# Mutating a minibinder against a YlxR domain-containing protein

The target was a YlxR domain-containing protein from Actinomycetota.

Target sequence: MRTCIGCRERSAPAGLLRVVLRDGDVVPDPDAALPGRGAWLHPACLETAERRKAFTRALRTTQAPSTSALRAYTARMSISVAMDAQGPTATPRPRSGQTG

Starting binder: HNRLLNIIRAYQGEGYDFMEGYYHFRDFYRETRPGSLSREEIRALRRLLREIRRETRLMDEDELRAYREFLRMARRYLQ

This is the structural model for those sequences.
Amino acid sequence: MRTCIGCRERSAPAGLLRVVLRDGDVVPDPDAALPGRGAWLHPACLETAERRKAFTRALRTTQAPSTSALRAYTARMSISVAMDAQGPTATPRPRSGQTG
Amino acid sequence: HNRLLNIIRAYQGEGYDFMEGYYHFRDFYRETRPGSLSREEIRALRRLLREIRRETRLMDEDELRAYREFLRMARRYLQ
């Protein structure tokens, strides 16, 4: 159980993305392998976390970090999901005669 | 062993932001009677209270609400 810094709800780690601070940037850590202080959020909660200035507080920084790299990463996740949904052309549904 | 000390270390170190620490402390409070803390746990909790008090200027309304609940619970242990 971890807590999303955006919506402040408890959630299983599988639905959360870890992020860390690198040179003033918030960078994604999808394998949860990078050293240092991290924070966790639902990718969908990125905008909320930005509005709440949650990255600054969670990563314990004095200057507001850039979220550009994280924003680009989460946008690629949305594109990949959308392309998978448009992926292989679905075969026609079997007719009712097959249900027997 | 020392569930409260582990919660405090995770908040002070690299593991928990404030809300996550609050949820774990609340769980601990619900399961652990007043008067049951060791001297070491009491010292660590007092140190944590001073640390968090300095952070309240940066908290939003949700965090301040949790902070007030944290204070109420912590005071039960520190009497």

All structures and outcomes described here were computed, and none was measured in an experiment.

## E14N/Y16D/E55Y

Introducing E14N/Y16D/E55Y sharply lowered predicted binding. In the starting baseline, the backbone of binder loop residue Y16 hydrogen-bonded to target R37, while E14 grazed target G36, R37 and G38, and E55 in helix 3 grazed target R57. The variant could not be placed reliably. Losing the aromatic ring may have unsettled the loop, but the mutations were not tested separately.

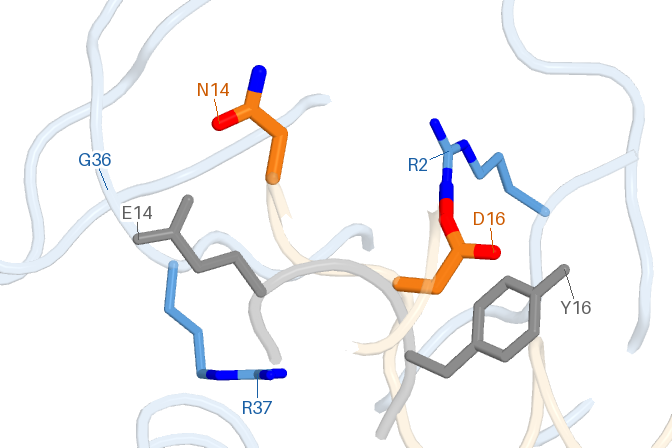
E14N and Y16D near target R2, G36 and R37, with old side chains in gray, new ones in orange and target residues in blue. Each close-up shows one of several predicted models, with close polar atoms joined by dashes; the discussion ignores those that don't recur across predictions.

## E20N

When the binder took on E20N, the result was a large predicted loss of binding. Binder E20, in helix 2, had rested against target R2 and T3 and formed a salt bridge with R2. With asparagine, no convincing complex emerged. Asparagine is shorter and neutral, so the position probably needed glutamate's charge, its reach or both.

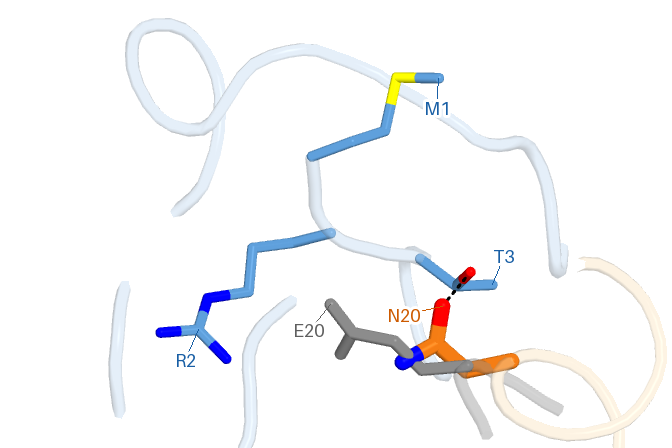
E20N beside target M1, R2 and T3.

## E14L/E55F/L58H

Relative to the baseline, E14L/E55F/L58H greatly weakened the modelled association. Binder E14 had only brushed the target's G36–G38 loop, and E55 and L58 in helix 3 had only brushed target R57. Such light contacts did not explain why the variant lacked a dependable binding mode, although removing acidic groups may have reduced attraction to this arginine-rich surface.

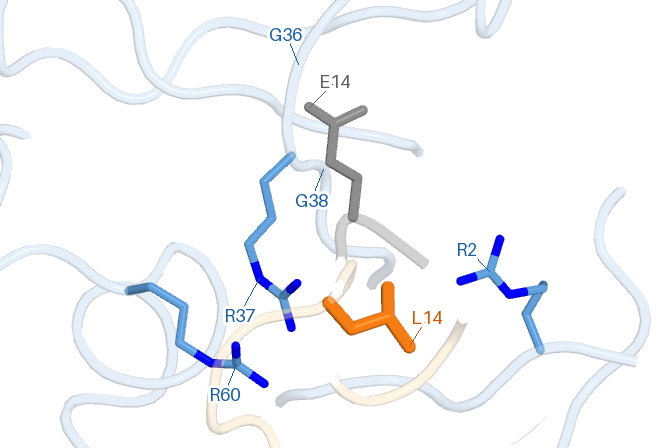
E14L, overlaid on the earlier design's pose, near target R2, G36, R37, G38 and R60.

## D60W

The D60W variant's predicted affinity fell steeply. Binder D60, in the loop before helix 4, had formed a salt bridge with target R8, and the variant had no well-defined position on the target. Tryptophan cannot balance an arginine's charge and needs much more room, and either difference could have caused the loss.

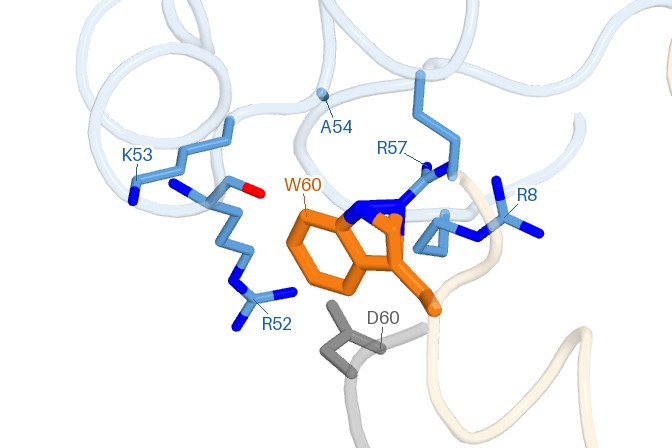
D60W among target R8, R52, K53, A54 and R57.

## E14D/Y16F/D17N

With E14D/Y16F/D17N in place, computed binding was about the same as for the baseline, which was retained. The binder's loop traded contacts. D14 settled against target R37. F16 exchanged the backbone hydrogen bond to target R37 for one to the backbone of target A58, and leaned on target R60. Position 17 went from resting on A58 to hydrogen-bonding with the backbone of target T3, a bond that binder E20 also gained. Binder G13 lost its bond to R37. The gains and losses apparently cancelled.

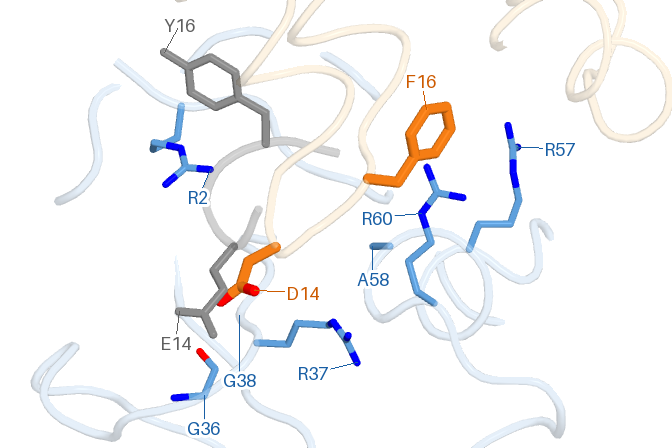
E14D and Y16F with target G36, R37, A58 and R60.

## G15L/F18I/E20Q

Introducing G15L/F18I/E20Q cut predicted binding severely, leaving no credible complex. The backbone of binder G15 had hydrogen-bonded to target R2, which also paired with binder E20, while F18 in helix 2 had scarcely reached target R57. Leucine restricts a loop more than glycine does, and glutamine lacks glutamate's charge, so both ways of holding R2 may have suffered.

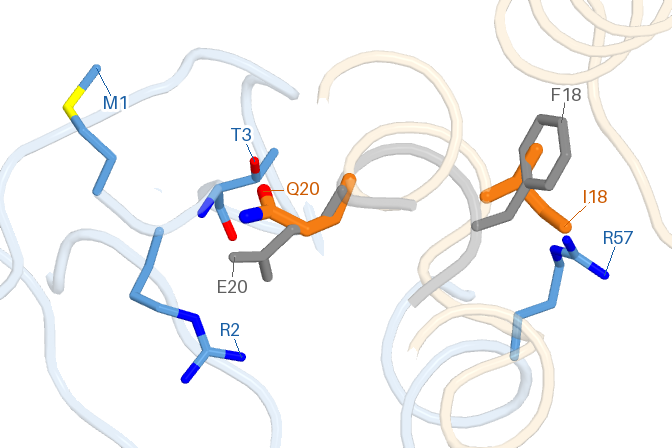
E20Q and F18I, overlaid on the earlier design's pose, near target M1, R2, T3 and R57.

## M19F

Giving the binder M19F improved predicted binding, and this variant became the baseline. Both side chains lay against target R8 from helix 2, and binder D17 now also contacted target I5. A flat aromatic ring can stack against arginine and attract its positive charge, which may have made phenylalanine a better partner than flexible methionine.

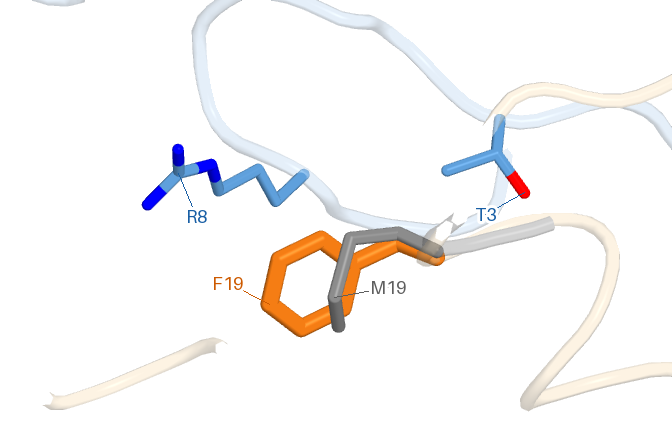
M19F next to target T3 and R8.

## D17N/F19Y/D60Q

Compared with the new baseline, D17N/F19Y/D60Q weakened the predicted association drastically, and its placement became uncertain. Binder D17 had contacted target I5 and A58, while F19 and D60 had both engaged target R8. D17N had been tolerated in another combination. Losing the D60 salt bridge was a plausible cause, consistent with D60W, but the added hydroxyl at position 19 could also have contributed.

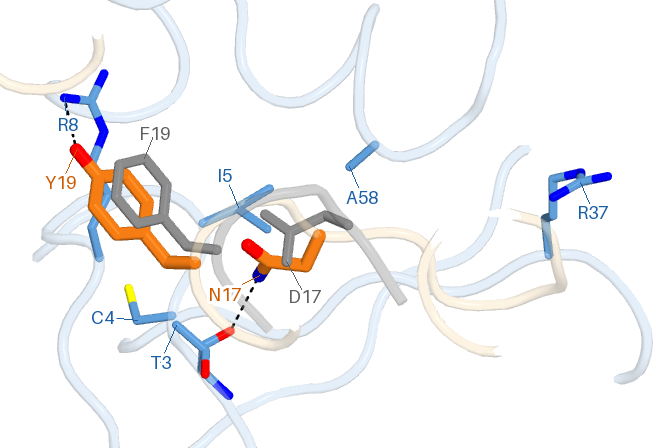
D17N and F19Y with target T3, I5, R8 and A58.

## Q12K/G15L/Y23F

The Q12K/G15L/Y23F variant's computed affinity decreased greatly, with no reliable bound arrangement. The backbones of binder Q12, in helix 1, and G15 had hydrogen-bonded to target R60 and R2, respectively. Binder Y23, in helix 2, had lain against target T3 and R10 and bonded to the backbone of target R8. An added positive charge, a more restricted loop and a missing hydroxyl were all possible causes.

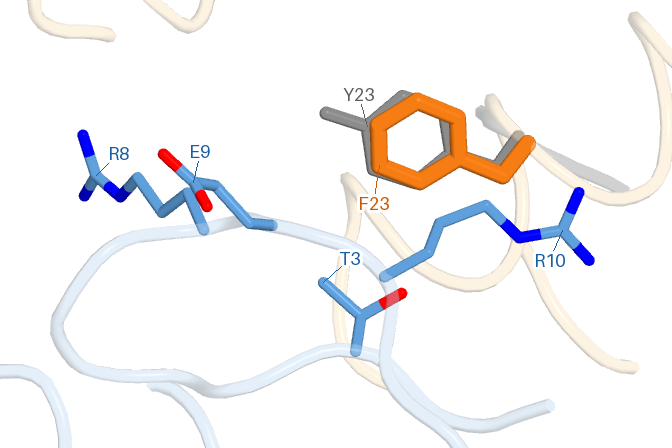
Y23F beside target T3, R8, E9 and R10.

## E14D/D17S/E51Q

With E14D/D17S/E51Q in place, predicted binding was stronger than for the baseline, and all three mutations were carried forward. Binder E14 had rested on target R37, and the shorter D14 lay against both G36 and R37. Binder S17 only skimmed target I5, R37 and A58, giving up closer contact with I5 and A58, while Q51 in helix 3 just reached target R60. The smaller side chains may have let the loop fit better, though no mutation could be credited alone.

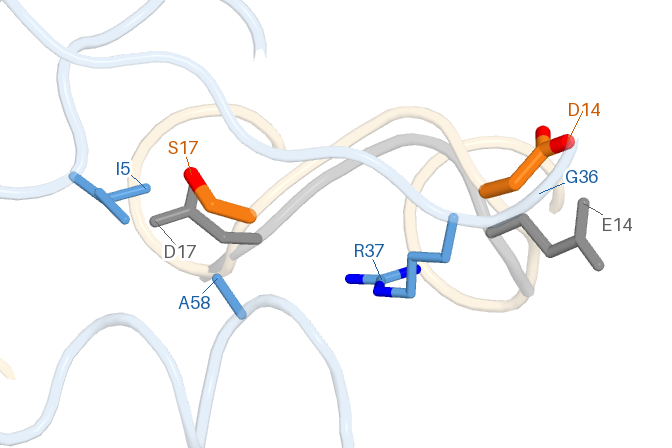
E14D and D17S near target I5, G36, R37 and A58.

## Y11R/G15T/Y16F

Introducing Y11R/G15T/Y16F lowered modelled binding by a wide margin and left no trustworthy complex. Each position had made backbone hydrogen bonds: binder Y11, in helix 1, to target R37 and R60, G15 to target R2, and Y16 to R37. The new arginine may have been repelled by those partners, and branched threonine may have resisted the loop shape that glycine allowed.

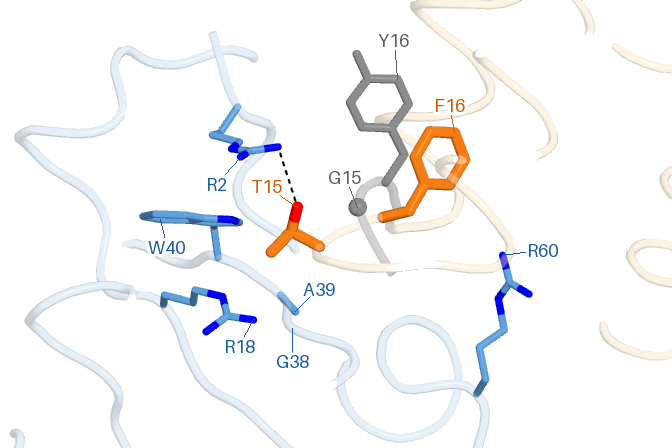
G15T and Y16F with target R2, G38, W40 and R60.

## Q12W/L58E/D62W

When the binder took on Q12W/L58E/D62W, the predicted loss of binding was large. Binder W12 merely brushed target R60, without the former backbone hydrogen bond. In helix 4, W62 replaced a salt bridge to target R52 with faint contact to target R8 and R52. Binder position 58 still only grazed target R57. The bulky rings seemed to offer little in return for the lost polar bonds.

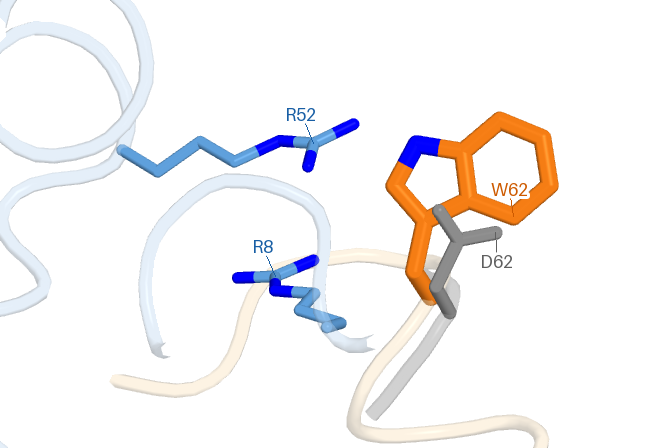
D62W near target R8 and R52.

## Y16Q/F19R/D27E

Relative to the baseline, Y16Q/F19R/D27E greatly weakened the computed association, and no clear binding mode remained. Binder F19 had lain against target R8, so arginine there probably brought like charges together. Binder Y16, whose backbone had bonded to target R37, also lost its ring. D27E kept the charge that had paired helix 2 with target R10, but on a longer side chain.

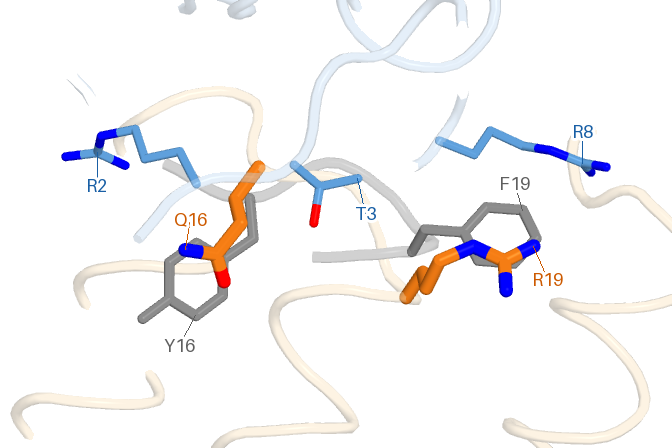
Y16Q and F19R with target R2, T3 and R8.

## A10G/S36R/Q51E

The A10G/S36R/Q51E variant's predicted affinity dropped sharply. Binder positions 10 and 51 lost faint contacts with target R37 and R60, respectively, and loop position 36 had no steady contact before or after. Elsewhere, binder Q12 lost its hydrogen bond to R60 and D62 its salt bridge to target R52, although the L58 backbone gained a bond to target R57. The effect looked indirect, perhaps arising from glycine loosening helix 1.

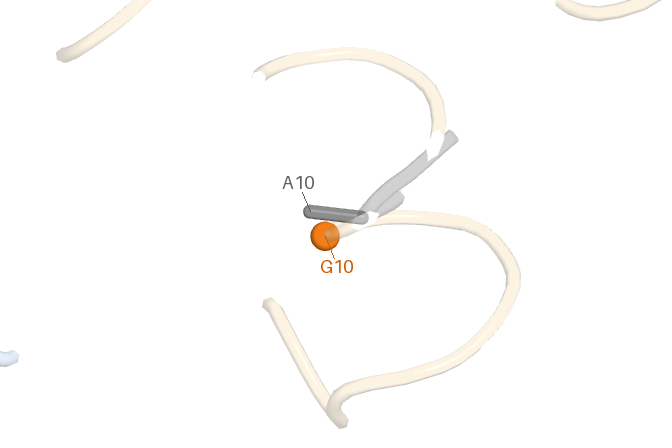
A10G, with no target residue close enough to be drawn.

## Y16L

With Y16L in place, predicted binding was far weaker than for the baseline. The binder's backbone hydrogen bond from this position to target R37 disappeared, and leucine made only glancing contact with target R37 and R60. Since a side-chain change removed a backbone bond, the aromatic ring probably helped hold the loop in shape.

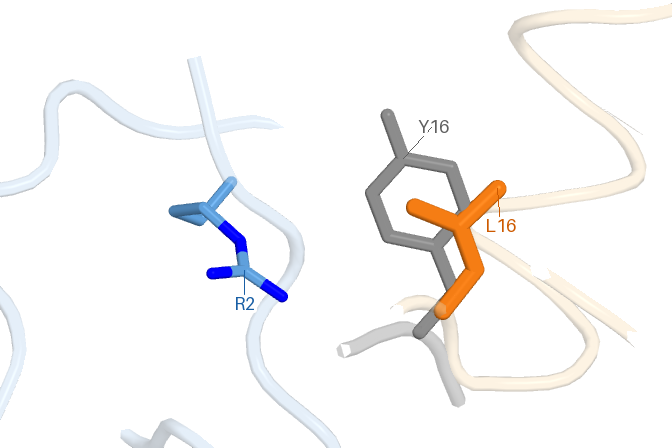
Y16L beside target R2.

## Y16F/F19M/G35S

Introducing Y16F/F19M/G35S reduced computed binding greatly. Binder F16 kept the backbone bond to target R37, M19 still rested on target R8, and loop position 35 still had no steady target contact. Reversing the favorable M19F mutation may have contributed, but the contacts did not explain so large a loss.

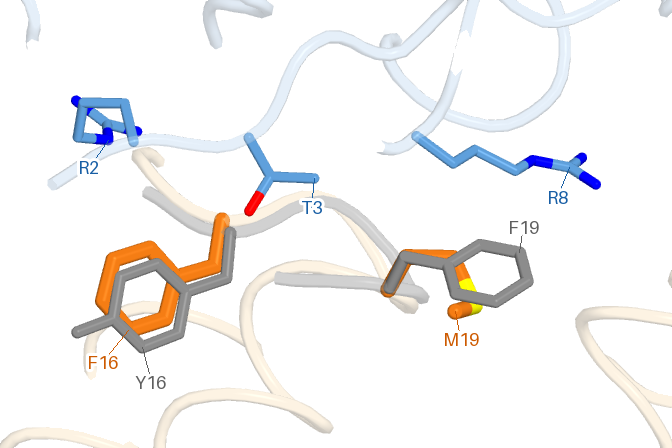
Y16F and F19M near target R2, T3 and R8.

## L5I/Y23F/G35R

Giving the binder L5I/Y23F/G35R brought a predicted loss of binding. Binder F23 still lay against target T3 and R10 but, lacking the hydroxyl, no longer hydrogen-bonded to the backbone of target R8. Binder positions 5, in helix 1, and 35 had no steady target contact in either form. The missing bond was the likeliest cause, although Y23F was not tested alone.

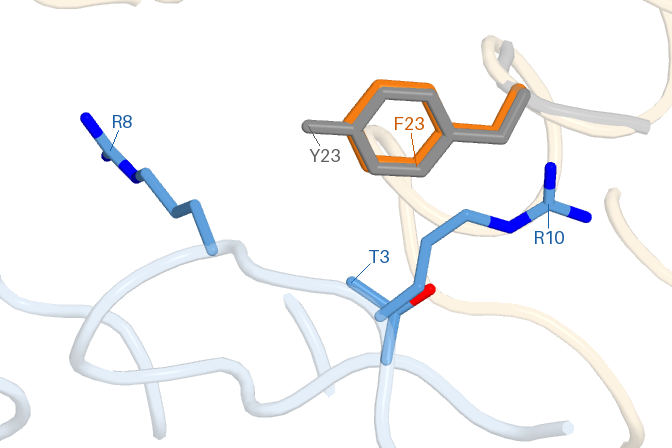
Y23F with target T3, R8 and R10.

## M59Y

Relative to the baseline, M59Y left the predicted association essentially unchanged, and it was not kept. Either side chain at this binder loop position only grazed target R57. The backbone of binder L58 gained a hydrogen bond to that arginine while binder D62 lost its salt bridge to target R52, changes that may have offset each other.

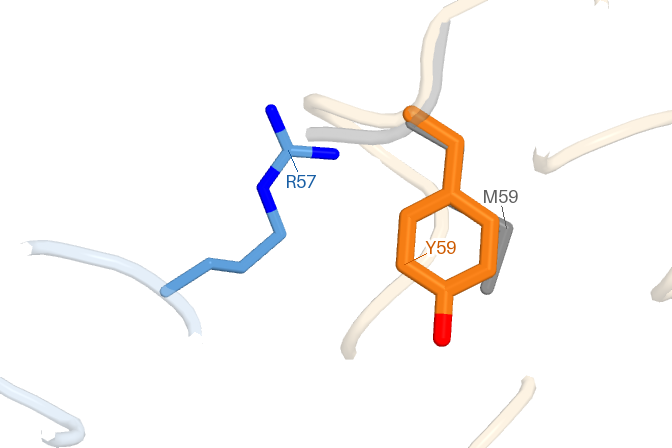
M59Y beside target R57.

## R57P/L58Q/D62E

The R57P/L58Q/D62E variant's predicted affinity increased, and it became the baseline. Binder E62, in helix 4, kept the salt bridge to target R52 and also paired with target R8, plausibly because glutamate reaches farther than aspartate. In helix 3, binder position 57 had no steady target contact, and Q58 brushed target R57 as leucine had. Replacing the binder's own R57 also removed a positive charge, so the gain could not be assigned to D62E alone.

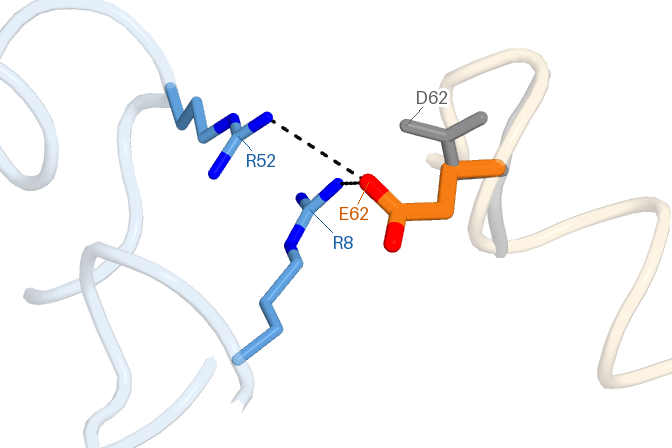
D62E with target R8 and R52.

## Final design

The best design combined M19F, E14D/D17S/E51Q and R57P/L58Q/D62E. It was predicted to bind far better than the starting binder, with a confidently modelled interface.

Final binder: HNRLLNIIRAYQGDGYSFFEGYYHFRDFYRETRPGSLSREEIRALRRLLRQIRRETPQMDEEELRAYREFLRMARRYLQ

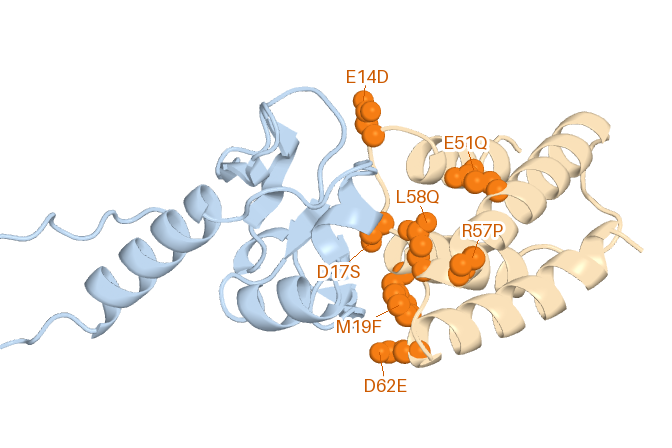
The whole final complex, with the target in pale blue, the binder in pale orange and side chains that differ from the start as orange spheres.

## What this target wants from a binder

The predictions favored acidic side chains placed to meet the target's arginines: binder E20 with target R2, D27 with R10, D60 with R8, E62 with R8 and R52, and E63 with R8 and R57. Single mutations supported E20 and D60 most directly. On binder helix 2, they also favored phenylalanine at 19 against target R8 and, less certainly, tyrosine at 23, which lay on target T3 and R10 and bonded to the R8 backbone.

Binder residues 11 to 16 held target R2, R37 and R60 mainly through backbone hydrogen bonds, so the shape of this stretch probably mattered. The favored design had an aromatic ring at 16, glycine at 15 and short polar residues at 14 and 17, though the last three positions were only ever changed in combination.

The predictions argued against neutral or bulky replacements for the salt-bridging acids and against removing the ring at binder position 16. More tentatively, they disfavored new positive charges facing the target's arginines and any larger residue in place of binder G15.